Designing a nanobody against a probable phosphoglycerate mutase

The target was a probable phosphoglycerate mutase from the bacterial family Paracoccaceae, possibly a single domain of the full protein. The site was made mostly of helices and loops, including a stretch near the C-terminus, and offered a mixture of charged, polar and nonpolar side chains.

The target sequence: MAFEHPFYFLRHGRTEWNAKGVTQGQLDVKLDAVGYAQAMRAAEVMRDQPVSHIVASPLARARETAEILADAKGLKVILDDGLKECHLGEHQGKPHGPWLMEYWRGAYAPPGGETFAEFAARAWEAMKRAVARGPNTLIVAHGGLWLAAQTRVKVDPPLRRVPNALPLRVMPAADVWRHRALDKQRAAELLDDAGAPPV

The starting nanobody: QVQLVQSGGGLVQAGGSLRLSCAASVRISDFYIMGWYRQAPGKQRELVADIFKWGNTYYADSGKGRFTISRDNAKNTVYLQMNRLKPEDTAVYYCHAPKFVGGGDSAWGQGTQVTVSS

Residues are numbered sequentially along each chain, not by an antibody scheme. All structures and effects on binding were a model's predictions, plausible perhaps, but never measured. Each variant was made from the best design so far, called the working design, and compared with it.

The first variant, Y32->N in CDR1, was computed to be strongly unfavorable. The tyrosine had hydrogen-bonded to the backbone of target W104 and rested against target F116 and T151. With asparagine, the nanobody could not be placed reliably, so there were no new contacts to examine. A short polar amide presumably could not replace a ring on this partly nonpolar surface. Y32 stayed.

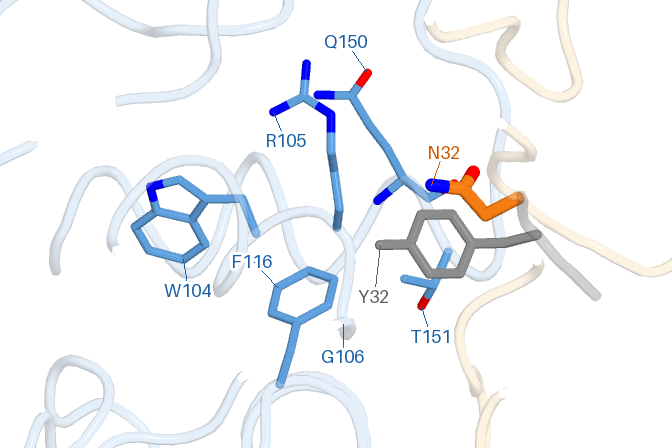
Y32->N near target W104, F116 and T151, with the old side chain in gray, the new one in orange and target residues in blue. In every panel, a dashed line is a polar contact in that particular model; the text counts only contacts that most of the models share.

In CDR2, W54->F came out as unfavorable in the computation. The tryptophan had donated a hydrogen bond to the backbone of target Q150 and lain against target R152, V153, K154 and D175. The variant gave no dependable binding arrangement. Phenylalanine is smaller and lacks the indole NH, and either difference may have mattered. W54 was retained.

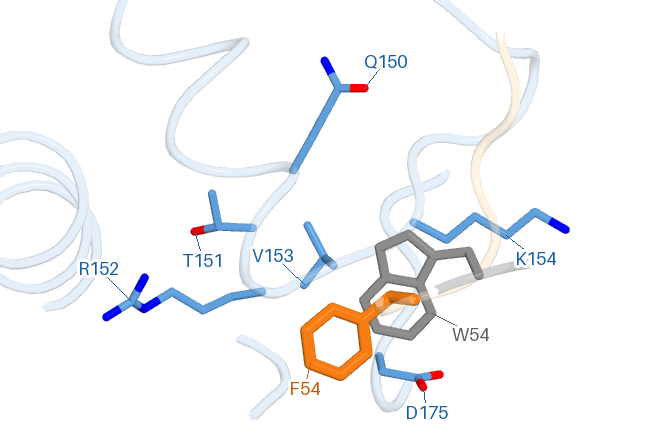
W54->F beside target Q150, R152, V153, K154 and D175.

The mutation Y32->W was computed to be favorable. Tryptophan preserved the hydrogen bond to the backbone of target W104 and the contacts with F116 and T151, and it also reached target L147 and Q150. Elsewhere, binder Y37 stopped packing against target E102. Together with the asparagine result, this suggested that the position suited a large ring that could also donate a hydrogen bond. The variant became the working design.

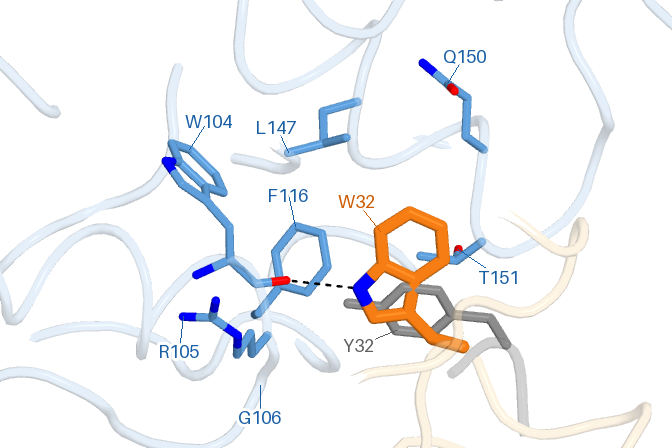
Y32->W among target W104, F116, L147, Q150 and T151.

The next variant, F52->M/D105->T, was also computed to be favorable. In CDR2, F52 had made no lasting contact, whereas the flexible methionine reached target Q150 and R160. Binder position 105, in CDR3, had no steady partner before or after. Binder Y37 regained its packing with target E102, and binder K53 lost a hydrogen bond to the backbone of target T151. The methionine offered the more visible explanation, but neither mutation was tested alone, so the credit could not be assigned. Both were carried forward.

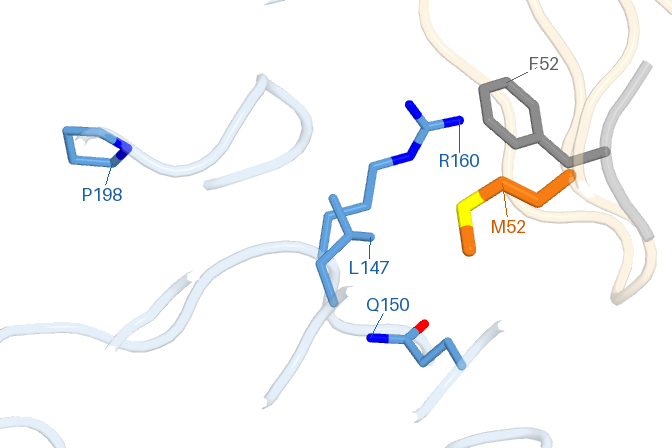
F52->M with target L147, Q150, R160 and P198.

For I33->T in CDR1, the computed effect was strongly favorable. Isoleucine had pressed against target R105, which threonine only grazed. The gains appeared elsewhere: binder W54 met target Q150, and binder T57 and H96 formed backbone hydrogen bonds to target R160 and R105, respectively. A smaller, more polar neighbor for the arginine may have let the surrounding loops settle closer. T33 joined the working design.

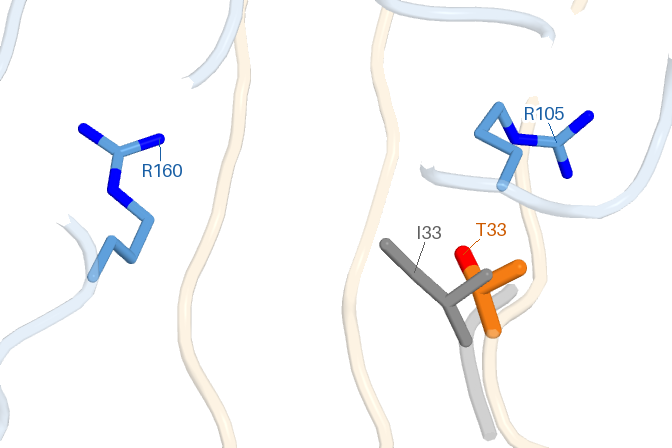
I33->T with target R105 and R160.

The computation found Y58->K, in CDR2, highly unfavorable. Tyrosine had lain against target M101 and G195. Lysine instead contacted target E102 and R105, forming a salt bridge with E102, and the nanobody bound in a different orientation. The new charge pair apparently did not make up for losing the ring and the original fit. Y58 stayed.

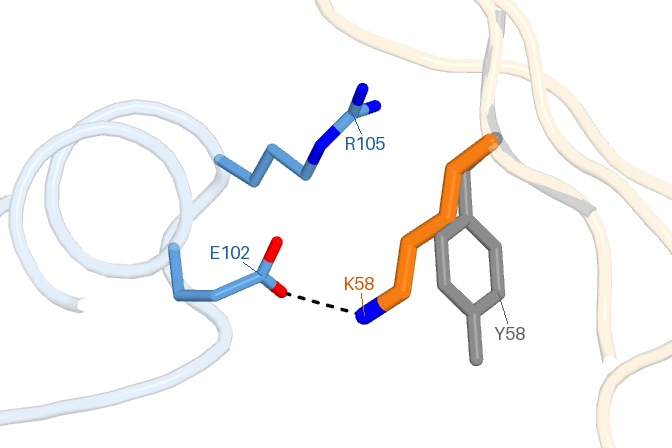
Y58->K near target E102 and R105, with the old binder laid onto the new pose.

Nearby in CDR2, N56->H was computed to be favorable. Asparagine had touched only target R160. Histidine kept that contact, extended to target P158 and L159, and hydrogen-bonded to target Q150. Its ring probably helped by offering a broader face while remaining polar enough for these surroundings. H56 was adopted.

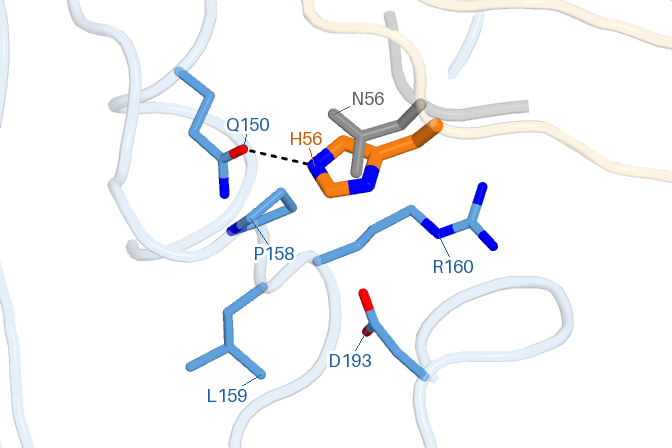
N56->H beside target Q150, P158, L159 and R160.

The CDR3 mutation S106->G had an unfavorable computed effect. The serine had no persistent contact with the target, and the new glycine only brushed the target's own G106. These contacts did not explain the result, although glycine may have made the loop more flexible. The serine remained.

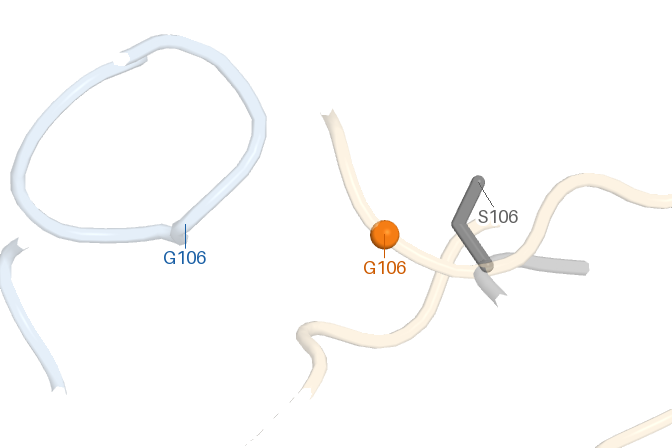
Binder S106->G near target G106.

Back in CDR1, T33->W was computed to be strongly unfavorable. In the working design, threonine by now both touched target R105 and hydrogen-bonded to it. Tryptophan lost that bond while spreading across target R105, R160 and P198. Binder M52 and K53 gained contacts, but binder Y37 lost its packing with target E102, and binder L47 and D50 lost theirs with target M101. The bulky ring probably wedged this part of the interface apart, in keeping with the earlier advantage of threonine over isoleucine. T33 was kept.

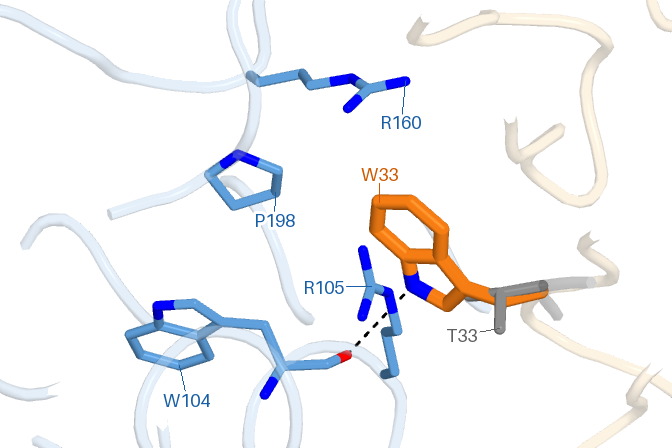
T33->W among target W104, R105, R160 and P198.

Another CDR1 mutation, G35->F, was likewise very unfavorable in the computation. Glycine had scarcely met target R105, whereas phenylalanine pressed on target R105 and A107, and the nanobody shifted. Binder T33, K53 and Y58 picked up contacts, but binder Y37 lost its hydrogen bonds to target E102 and R105, along with its packing against E102. The absence of a side chain seemed to leave room that the arginine needed. G35 stayed.

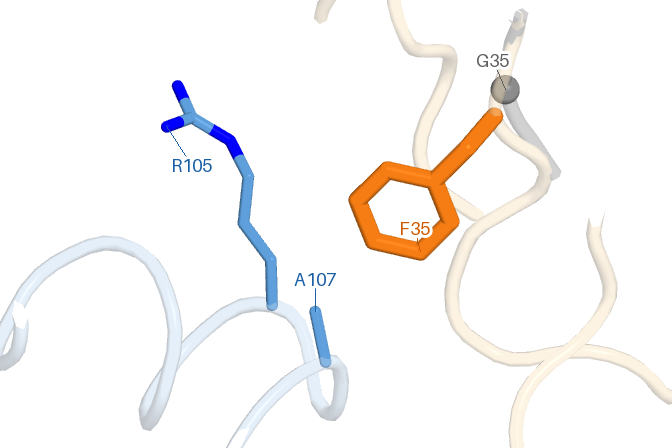
G35->F near target R105 and A107, with the old binder laid onto the new pose.

The variant Y58->L was computed to be unfavorable. Leucine maintained the tyrosine's contact with target M101 and added target P198. However, binder D50 parted from M101, and the backbone of binder T57 lost its hydrogen bond to target R160. Nonpolar character alone appeared insufficient, perhaps because a flat ring better supported the neighboring contacts. The tyrosine was again retained.

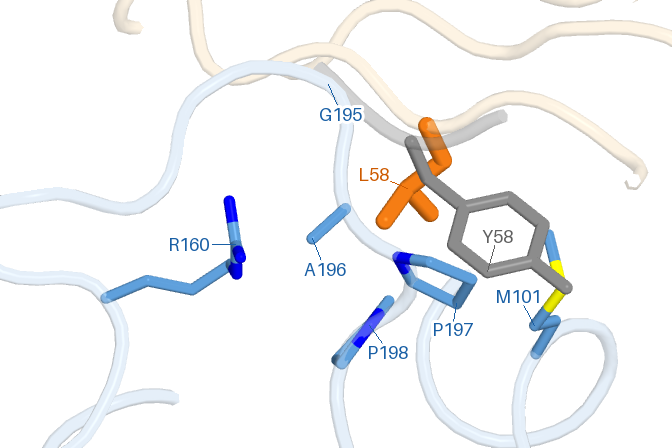
Y58->L with target M101, R160 and G195 through P198.

In CDR3, P98->D produced a large unfavorable change in the computation. Proline had sat against target R105 and A107, and with aspartate no trustworthy complex emerged. An acid might have been expected to pair with the arginine, but the proline's nonpolar ring or its restraint on the backbone was probably worth more. P98 remained.

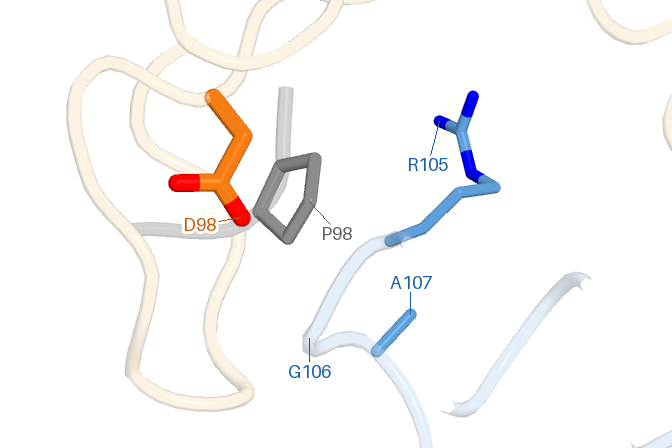
P98->D beside target R105, G106 and A107.

The mutation H56->D was computed to be strongly unfavorable. Aspartate formed a salt bridge with target R160, but it gave up the histidine's hydrogen bond to target Q150 and its contacts with P158 and L159. It also lay close to target D193. Repulsion between the two acids, added to the lost contacts, plausibly outweighed the attraction to the arginine. H56 stayed.

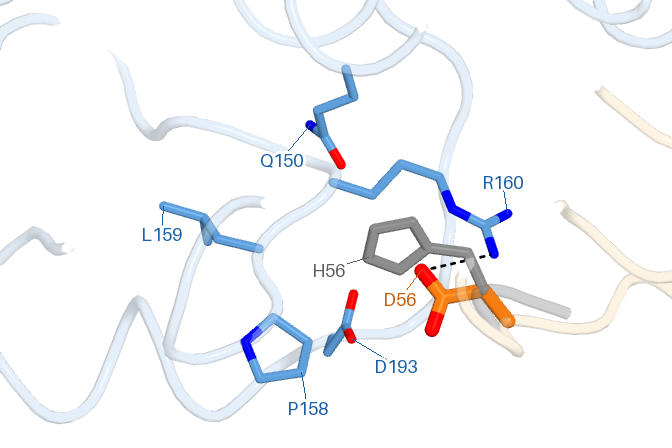
H56->D among target Q150, P158, L159, R160 and D193.

When W54->F was tried again, on the current working design, its computed effect was strongly unfavorable. Tryptophan had been hydrogen-bonding to the backbone at target Q150 and V153. Phenylalanine lay against target R152, V153 and K154 but could make neither bond. Binder H56 also lost its bond to target Q150 and its contact with L159, and binder T57 lost its bond to target R160. Despite new contacts at binder W32 and H96, the variant was dropped. The indole seemed to anchor much of CDR2.

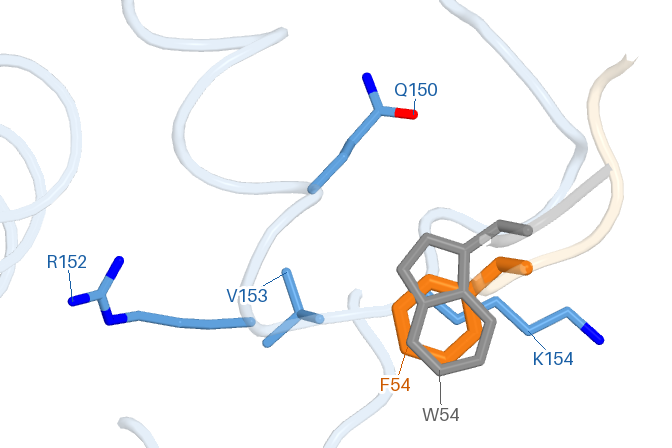
W54->F beside target Q150, R152, V153 and K154.

The computation rated H56->P unfavorable. Of the histidine's partners, proline kept only target R160, which binder M52 now touched as well. Proline has no side-chain group for hydrogen bonding, and like asparagine and aspartate it missed target P158 and L159, which probably accounted for the result. Histidine was retained.

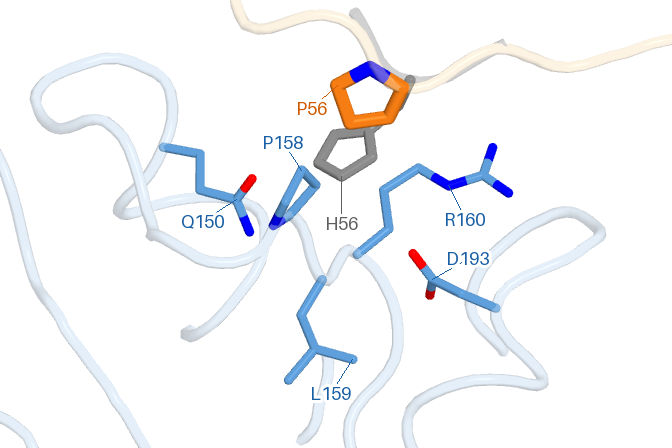
H56->P with target Q150, P158, L159 and R160.

In CDR3, K99->P was computed to be favorable. Lysine had found no steady partner, whereas proline rested against target G106 and A117. CDR1 adjusted too: binder W32 exchanged contacts with target R105, L147 and Q150 for packing against W104 and A117, and binder T33 reached target W104. The compact ring likely fitted well against the two small target residues and may also have stiffened the loop. P99 entered the working design.

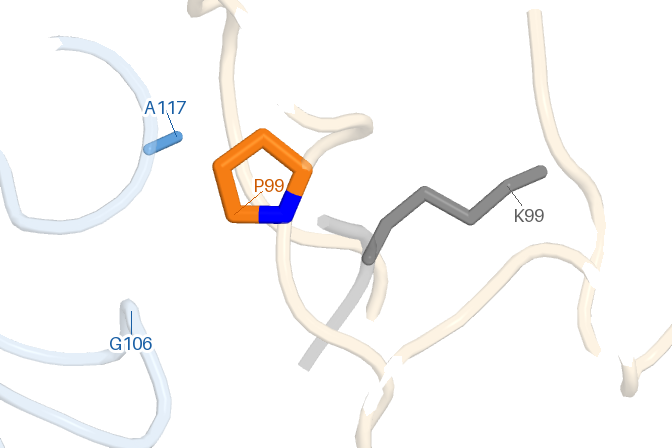
K99->P beside target G106 and A117.

The variant Y58->W was computed to be about neutral. Tryptophan touched target M101 and P197, just as tyrosine did by this stage. Set beside the lysine and leucine results, this suggested that an aromatic face was useful here but that a larger one added nothing. The working design kept Y58.

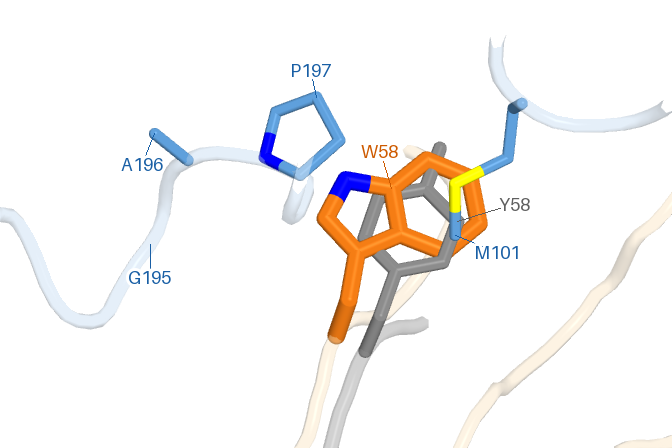
Y58->W near target M101, G195, A196 and P197.

For H96->A in CDR3, the computed outcome was strongly unfavorable. Histidine had hydrogen-bonded to target R105 and lain against both R105 and A107, while alanine hardly reached the arginine. Binder W32 reverted to its earlier contacts, and binder T33 lost target W104. The histidine presumably helped hold the arginine, and with it the neighboring interface, in place. H96 stayed.

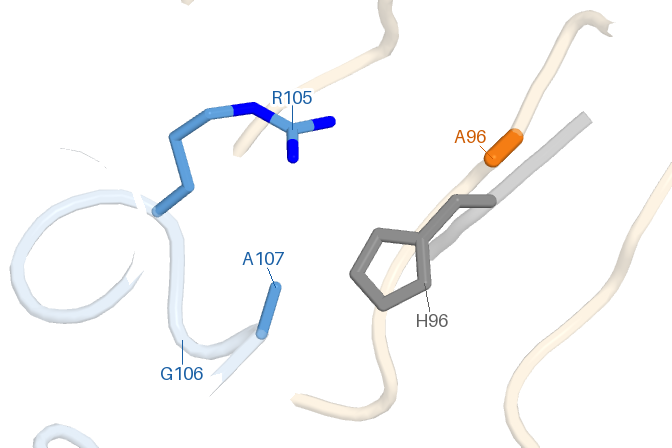
H96->A beside target R105, G106 and A107.

The best design overall carried Y32->W/I33->T/F52->M/N56->H/K99->P/D105->T. It was computed to be far more favorable than the starting nanobody, and its interface was predicted with confidence.

Its sequence: QVQLVQSGGGLVQAGGSLRLSCAASVRISDFWTMGWYRQAPGKQRELVADIMKWGHTYYADSGKGRFTISRDNAKNTVYLQMNRLKPEDTAVYYCHAPPFVGGGTSAWGQGTQVTVSS

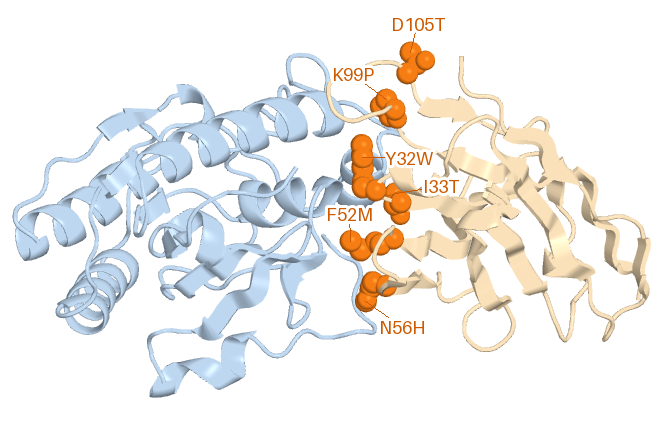
The whole final complex, with the target in pale blue, the binder in pale orange and the side chains that differ from the start as orange spheres.

Taken together, the predictions favored a binder that surrounded target R105 without crowding it. In the final model, binder D50 supplied a salt bridge to this arginine, Y37 and H96 supplied hydrogen bonds, and T33 and L47 lay alongside it. Binder Y37 also bonded to target E102. Small residues were preferred at binder positions 33 and 35, and histidine over alanine at 96. The roles of Y37, L47 and D50 rested on modelled contacts alone, since they were never mutated.

Around that center, the predictions favored tryptophans at binder positions 32 and 54, each combining a broad ring with hydrogen bonding to the target backbone. They also favored an aromatic residue at 58, against target M101 and P197, and histidine at 56, whose partners in the final model had become target R160 and A194. Prolines suited binder positions 98 and 99, near the target loop at G106 and A107. The changes to avoid were bulky rings at binder 33 or 35, smaller side chains at 32, 54 or 96, glycine at 106, leucine or lysine at 58, and aspartate at 56 or 98, even where an opposite charge on the target lay within reach.